The surface this binder covers is mostly one helical stretch of a BON domain-containing protein from Halomonadaceae. It is rich in threonine, whose side chain can both hydrogen bond and pack, with leucine, tryptophan and valine providing nonpolar patches along the way. Binding has not been measured: every structure and outcome here is a computed prediction.

Target sequence: MLKSYFSLALLGLVLATSGCASFSGSSQPNSGVRTESAAAQDSTIRSTIFQTLGSRDARFNDAHVNVDAWNGYVLLSGQVPSQELKDKAEQIARNTANVRKVHNALSVAANTSTTQRLRDSWLTTRITTNFVTSNTIDSDRVNVVTENNVVYLMGILHDYEVQNVVNTAAQVGGVQKVVKVFEYTQ

Starting binder sequence: DDFDLDSLSEEERRELMEEFEEFNRRALARLRRRRRRRRRRRSPRSADDQREIDREFERFLRQFFRRR

Modelled complex:
């Protein structure tokens, strides 16, 4: 019984993956956990799309547009004043380097209030807390975005994991709907 | 405690949102560190973690409204 403590000390250093050979194997993603290089690329995708929206059309400066990226999948959420801007935002995202897929969840509506944005941010924190503390969910594989009480779950999951993740999110008070923005592991 | 978010000016709401984002970042980082330690120790206390975050959030709001 006392020996079970020894086997787990070694997991902290997966960061030293060697360079080009590891990335040449990128055709076989098998863990679903987002790598540091994918996270850096996602950050570049988000900032590029956000800057391009504002530079391409000033009407985006008055809209509420969230851009989230996870393993090259892009989620657009929030509000724009017209279908034209909704379509333009999607086109900008699709044309951005290293974007694999775009999920356009923008609403043609008035912007949400700052109070609603605070509620959404608190919902995200409560849902993420349940994922982080769960014995059955790997929170490193799921990204949580909340907009106007709608929860978007992004990630790379096996089919058998999806219902548990969705149910865990839906149990949090204030969640109106859960939308699956998943890439499934092959 | 009830916190009247609608009484805040737009500038105060922006400040609250910025501070709340930092609060969330710190809170989640602590939970992730505790999860890694618990896996080694096998001491699951998820309900306690949720209650602690709720108390920290209430304290954060109380401090914000006291300063306005």
């Amino acid at each position: 019984m006392l020996k079970s403590y020894f086997s787990l000390a070694l997991l902290g250093l997966v960061l030293a993956t060697s360079g080009c050979a590891s990335f040449s194997g990128s055709s076989q993603p098998n863990s679903g956990v987002r790598t540091e290089s994918a996270a850096a690329q996602d950050s570049t995708i988000r900032s590029t799309i956000f800057q391009t929206l504002g530079s391409r059309d000033a009407r985006f400066n008055d809209a509420h547009v969230n851009v989230d990226a996870w393993n090259g999948y892009v989620l657009l959420s929030g509000q724009v004043p017209s279908q034209e801007l909704k379509d333009k935002a999607e086109q900008i995202a699709r044309n951005t380097a290293n974007v694999r897929k775009v999920h356009n969840a923008l609403s043609v509506a008035a912007n949400t209030s700052t109070t609603q944005r605070l509620r959404d941010s608190w919902l995200t924190t409560r849902i993420t807390t349940n994922f982080v503390t769960s014995n059955t969910i790997d929170s490193d594989r799921v990204n949580v975005v909340t907009e106007n009480n709608v929860v978007y779950l992004m990630g790379i999951l096996h089919d058998y994991e999806v219902q548990n993740v969705v149910n865990t999110a839906a149990q949090v008070g204030g969640v109106q709907k859960v939308v699956k923005v998943f890439e499934y592991t092959q | 405690d009830d916190f009247d978010l609608d009484s805040l000016s737009e500038e105060e709401r922006r400040e609250l949102m910025e501070e709340f984002e930092e609060f969330n970042r710190r809170a989640l980082a602590r939970l992730r560190r505790r999860r890694r330690r618990r896996r080694r120790r096998r001491s699951p206390r998820s309900a306690d973690d949720q209650r602690e975050i709720d108390r920290e959030f209430e304290r954060f709001l109380r401090q914000f409204f006291r300063r306005r």

The starting design is a 68-residue minibinder with two helices at the interface. The first runs along the target from Thr114 to Val132, placing binder Leu16, Met17 and Phe20 against target Leu118. The second brings binder Ile53 and Phe57 onto target Trp122. In the discussion of contacts, residues numbered above 100 are the target's and the rest are the binder's. Each variant is made from, and compared with, the incumbent, meaning the best design so far.

With lysine in place of Asn24, predicted affinity rises above that of the starting design. Asn24, in the first helix, hydrogen bonds to Ser121 and Thr125 and packs against the latter. Lysine gives up the bond to Thr125 but keeps the rest, while binder Glu21 gains a bond to Ser121 and Asp54 settles against Trp122. The longer, flexible side chain may let its neighbours seat better. This variant becomes the incumbent.

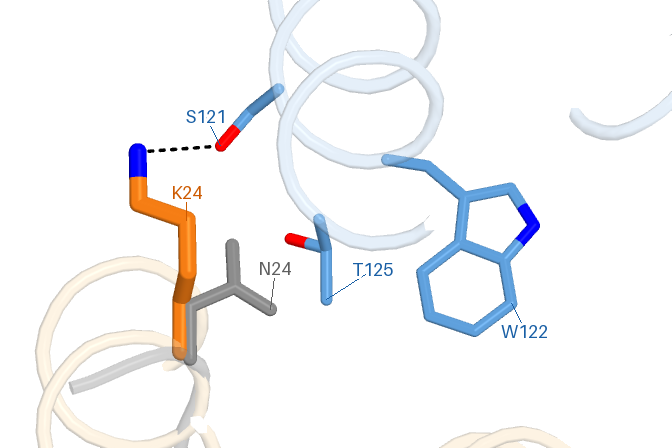
Lysine (new, orange) in place of Asn24 (old, gray), with target Ser121, Trp122 and Thr125 in blue. Only one of the repeated predictions is pictured each time, with dashes for its possible hydrogen bonds; the discussion ignores those that don't recur across predictions.

For arginine in place of Ser46, the prediction is a neutral change. Serine, in the second helix, packs against Thr133, whereas arginine finds no lasting partner. Binder Arg45 picks up hydrogen bonds to Thr133 and Arg35 bonds to Ser139, but Asp54 leaves Trp122. Gains and losses seem to cancel, and Ser46 stays.

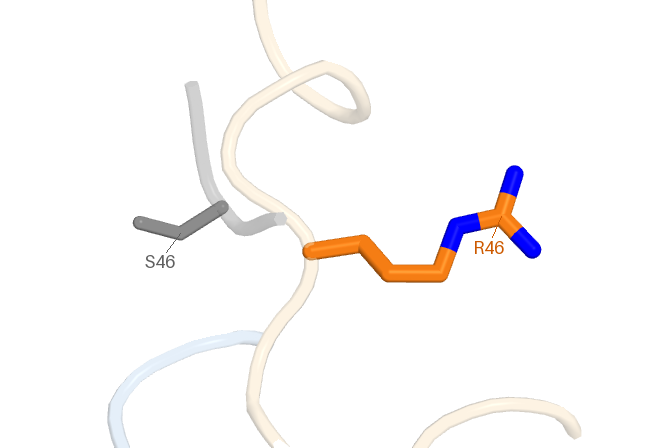
Arginine in place of Ser46, with the old binder laid onto the new pose and no target residue near enough to draw.

Asparagine in place of Leu16 is predicted to be strongly unfavorable. Leu16, in the first helix, lies against Leu118, and without it no reliable bound arrangement emerges. Asparagine is similar in size but polar, so the likely cost is an amide, which needs hydrogen bond partners, set against a side chain that offers none. The incumbent keeps its leucine.

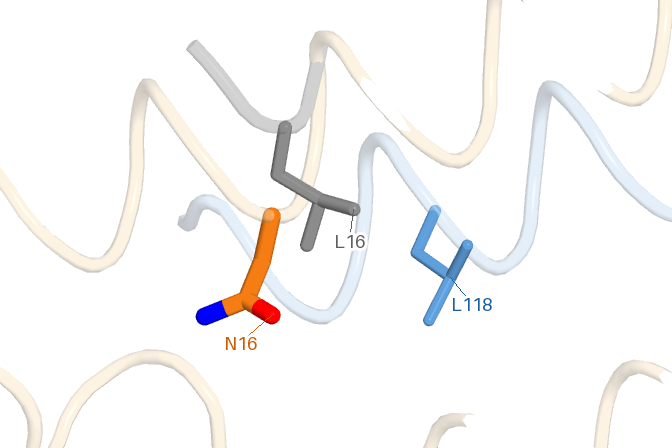
Asparagine in place of Leu16, beside target Leu118.

Applied together, phenylalanine in place of Leu16, aspartate in place of Arg42, valine in place of Ser46 and glutamate in place of Gln50 leave modelled binding about where it was. Phe16 still packs on Leu118, consistent with that spot wanting a nonpolar partner. Asp42, in a loop, only grazes Asn135, and Val46 packs on Asn130 and Thr133. Glu50 trades glutamine's packing and its hydrogen bonds to Asn130 and the Arg126 backbone for a salt bridge with Arg126. The binder shifts, gaining contacts from Leu5 and Asp6 to Thr114 and Thr115, while Met17 loses Arg117 and Leu118 and Glu21 loses Ser121. None of these edits is kept.

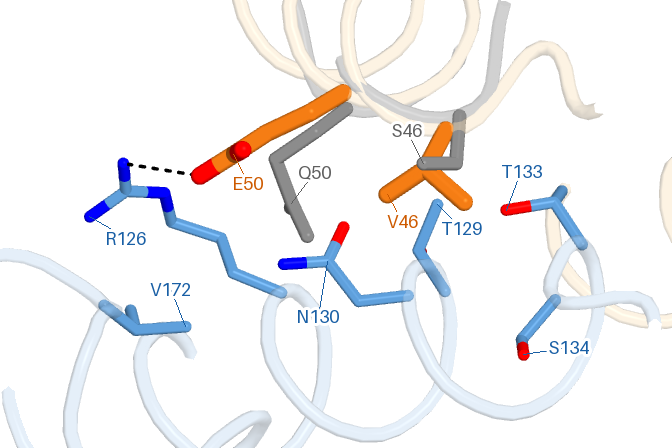
Glutamate in place of Gln50 and valine in place of Ser46, near target Arg126, Thr129, Asn130 and Thr133, with the old binder laid onto the new pose.

When glutamate stands in place of Asp54, predicted binding improves. Both side chains pack against Trp122 from the second helix, and the only new contact is a hydrogen bond from binder Ser46 to Thr133. Glutamate keeps the charge, adds a methylene and is generally more comfortable in a helix, so it may steady this part of the binder. The edit joins the incumbent.

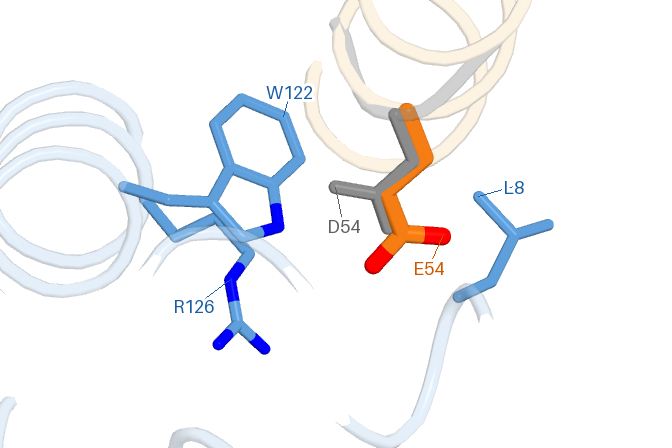
Glutamate in place of Asp54, near target Trp122 and Arg126, with the old binder laid onto the new pose.

With arginine in place of Gln50, affinity probably stays level with the incumbent's. In the incumbent, glutamine packs on Arg126 and hydrogen bonds to Asn130. Arginine merely brushes Thr129 and Asn130, and the bond from Ser46 to Thr133 disappears. The contacts do not explain why these losses cost so little. The edit is set aside.

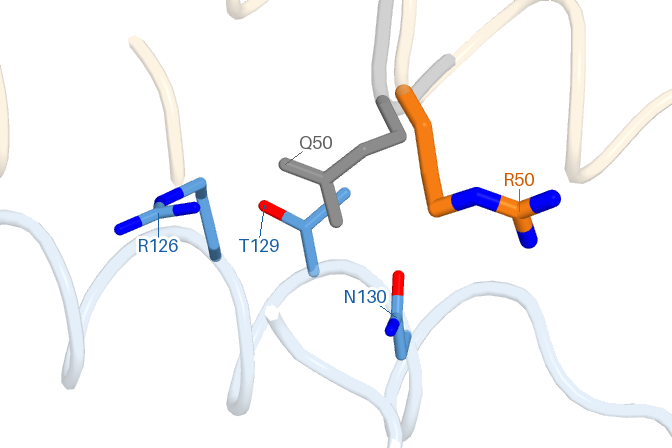
Arginine in place of Gln50, with target Arg126, Thr129 and Asn130.

For leucine in place of Gln50, the prediction is an improvement. Glutamine's contacts with Arg126 and Asn130 give way to packing on Thr129. A compact nonpolar side chain plausibly suits the threonine's methyl group, and the bond to Asn130 appears dispensable, as the arginine variant also suggests. Leu50 is carried forward.

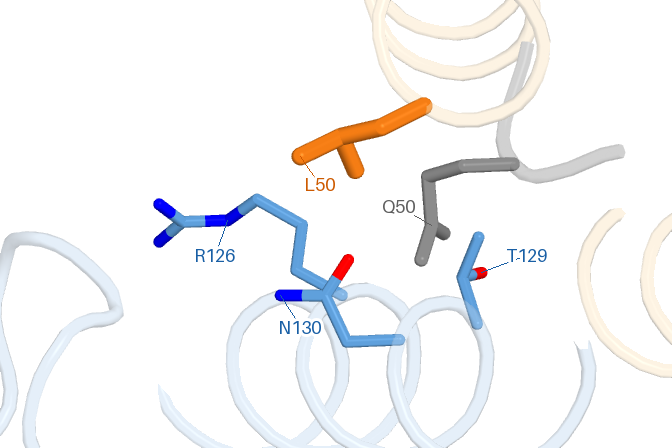
Leucine in place of Gln50, with target Arg126, Thr129 and Asn130.

The combination of valine in place of Leu31, methionine in place of Arg32, arginine in place of Glu54 and histidine in place of Phe57 is predicted to be highly unfavorable. In the incumbent, Leu31 packs on Thr129, Arg32 on Val132, and both Glu54 and Phe57 on Trp122. The variant has no dependable bound structure. Shortening the leucine, reversing a charge and making an aromatic ring more polar could each do harm, but their shares cannot be separated. The incumbent stands.

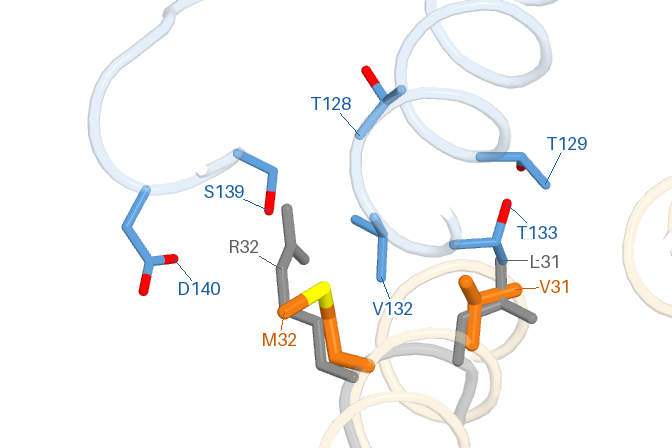
Methionine in place of Arg32 and valine in place of Leu31, near target Thr129 and Val132, with the variant laid onto the earlier design's pose.

Applied to the incumbent, lysine in place of Glu21, leucine in place of Lys24, tyrosine in place of Leu31 and leucine in place of Arg45 sharply disfavor binding in the model. Again the binder finds no convincing placement. The edits remove both side chains that hydrogen bond to Ser121 and put a bulkier ring where Leu31 meets Thr129; Arg45, in the loop, had only skimmed Asn135. The lost bonds and possible crowding are reasonable suspects, though neither is tested alone. All four edits are dropped.

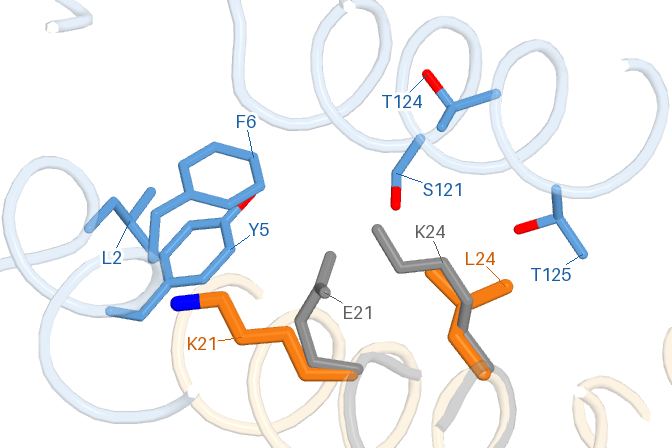
Leucine in place of Lys24 and lysine in place of Glu21, near target Ser121, Thr124 and Thr125, with the variant laid onto the earlier design's pose.

With threonine in place of Leu28, tryptophan in place of Arg32, methionine in place of Arg35 and tyrosine in place of Phe57, predicted binding worsens greatly. Leu28 packs on Thr128, whereas the shorter threonine hardly reaches Thr125. Trp32 keeps the contact with Val132. Met35 packs on Val132 and Thr133 but lacks arginine's hydrogen bonds to Ser139 and the Val132 backbone, and Tyr57 touches Leu118 as well as Trp122. The binder moves: Asp6 gains Thr115 and Arg45 gains Thr133, but Glu21 loses Ser121, Lys24 its packing on Thr125, and Ile53 its hold on Thr129. The middle of the interface seems to loosen, with no single edit clearly responsible. Nothing is retained.

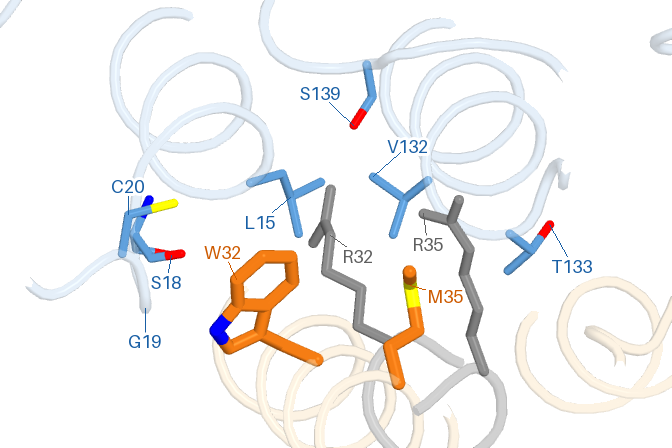
Methionine in place of Arg35 and tryptophan in place of Arg32, near target Val132, Thr133 and Ser139.

The variant with glutamine in place of Arg13, leucine in place of Met17, methionine in place of Arg35 and alanine in place of Asp49 probably exceeds the incumbent in affinity. Gln13 still packs on Thr114, and Leu17 adds Thr114 to methionine's contacts with Arg117 and Leu118. Met35 again gives up hydrogen bonds and packs on Val132 and Thr133, both of which binder Leu31 now reaches too. Ala49 largely withdraws from Thr133. Broader nonpolar packing at both ends may explain the gain, which belongs to the group. Met35 is evidently tolerable in this company, despite its presence in the preceding variant. All four edits enter the incumbent.

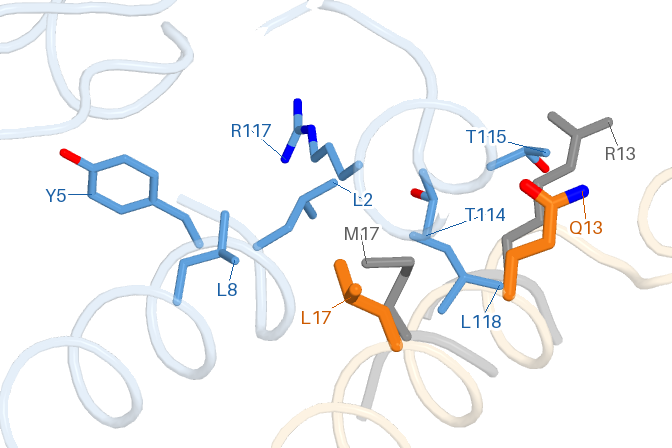
Leucine in place of Met17 and glutamine in place of Arg13, near target Thr114, Arg117 and Leu118.

For tryptophan in place of Phe23, the predicted change is neutral. Phenylalanine, in the first helix, has no regular contact with the target, while the larger ring reaches Trp122. However, the binder shifts and both Leu50 and Ile53 come off Thr129, which may offset the new aromatic contact. Phe23 stays.

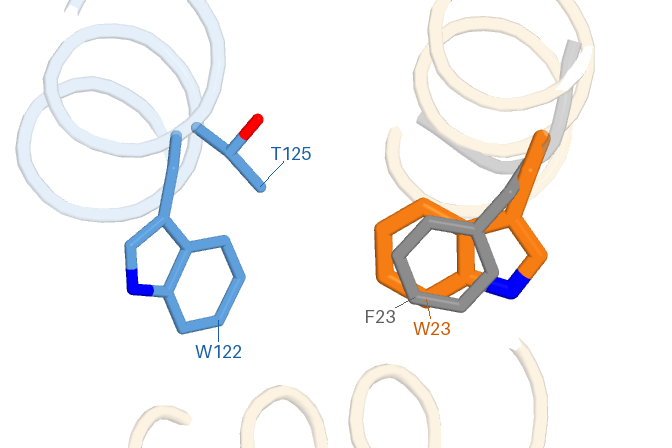
Tryptophan in place of Phe23, with target Trp122 and Thr125.

Phenylalanine in place of Ala27 has no clear effect on computed binding. Alanine makes no sustained contact from its spot in the first helix, and the ring only grazes Thr129, while binder Ile53 exchanges Thr129 for Thr125. The added bulk seems to rearrange packing without strengthening it, and it is not adopted.

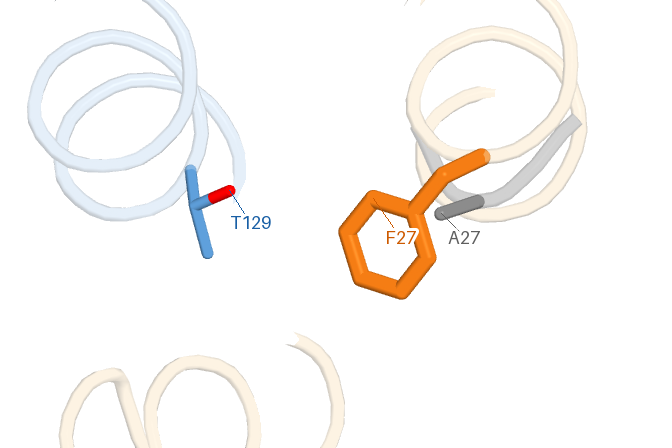
Phenylalanine in place of Ala27, beside target Thr129.

Applied together, valine in place of Leu17, phenylalanine in place of Arg25, threonine in place of Ser46 and asparagine in place of Leu50 are predicted to be neutral for binding. Val17 keeps Thr114 and Leu118 but falls short of Arg117, and position 25 engages the target with neither side chain. Thr46 preserves serine's packing on Asn130 and bond to Thr133. Leu50, which in this incumbent packs on Arg126, Thr129 and Asn130, gives way to a hydrogen bond with Asn130, and Ile53 again moves from Thr129 to Thr125. Leucine thus looks helpful but not essential at position 50, although the other edits could mask a cost. The incumbent is unchanged.

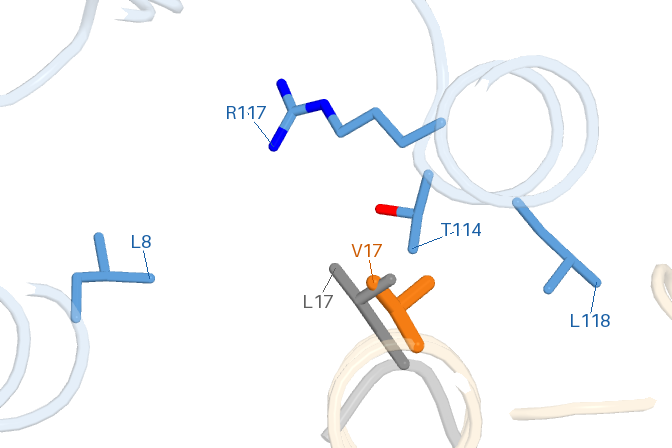
Valine in place of Leu17, near target Thr114, Arg117 and Leu118.

With asparagine in place of Arg36, predicted binding holds. Arginine, in the first helix, forms a salt bridge with Asp140; asparagine loses touch with the target and the binder shifts. An ion pair at the rim competes with water, which may be why it counts for little. Arg36 stays.

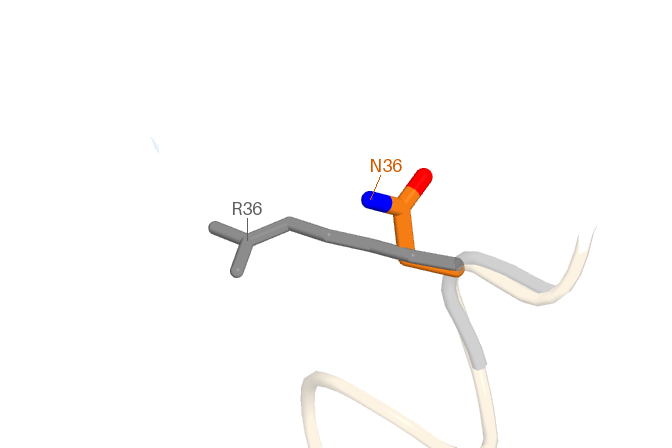
Asparagine in place of Arg36, with the old binder laid onto the new pose and no target residue near enough to draw.

The best design overall carries Gln13, Leu17, Lys24, Met35, Ala49, Leu50 and Glu54. It is predicted to bind far better than the starting design, and its interface is modelled with confidence.

Final binder sequence: DDFDLDSLSEEEQRELLEEFEEFKRRALARLRRRMRRRRRRRSPRSADALREIEREFERFLRQFFRRR

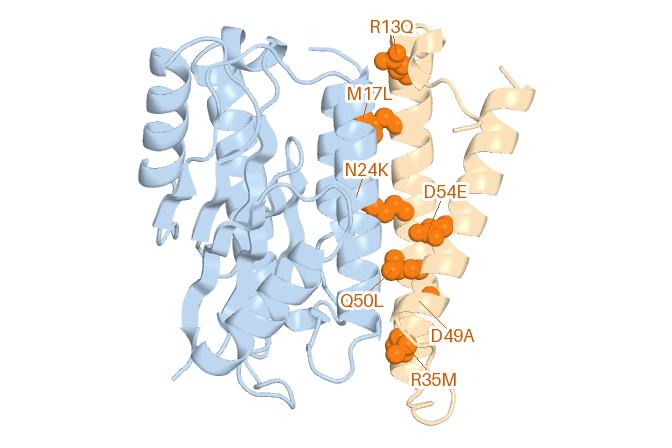
The final complex, with the target in pale blue, the binder in pale orange and the side chains that differ from the start as orange spheres.

Against this target, the predictions favor nonpolar packing along the helix, with hydrogen bonds at its middle. Target Leu118 is covered by binder Leu5, Leu16, Leu17 and Phe20, and position 16 gives the clearest evidence of needing a hydrophobic side chain. Target Trp122 is met by Phe20, Ile53, Phe57 and Glu54, where glutamate does better than aspartate. Target Ser121 takes hydrogen bonds from Glu21 and Lys24, with lysine preferred to asparagine. From Thr128 to Thr133, the favored design presents aliphatic side chains at Leu28, Leu31, Met35 and Leu50, along with a small hydroxyl at Ser46.

The main thing to avoid is a polar residue such as asparagine at position 16. Changing several established contacts at once among positions 21, 24, 28, 31, 32, 54 and 57 also fares badly, though the individual culprits are unknown. Larger rings at 23 or 27 and arginine at 46 or 50 bring no predicted gain, and the salt bridge to target Asp140 appears optional.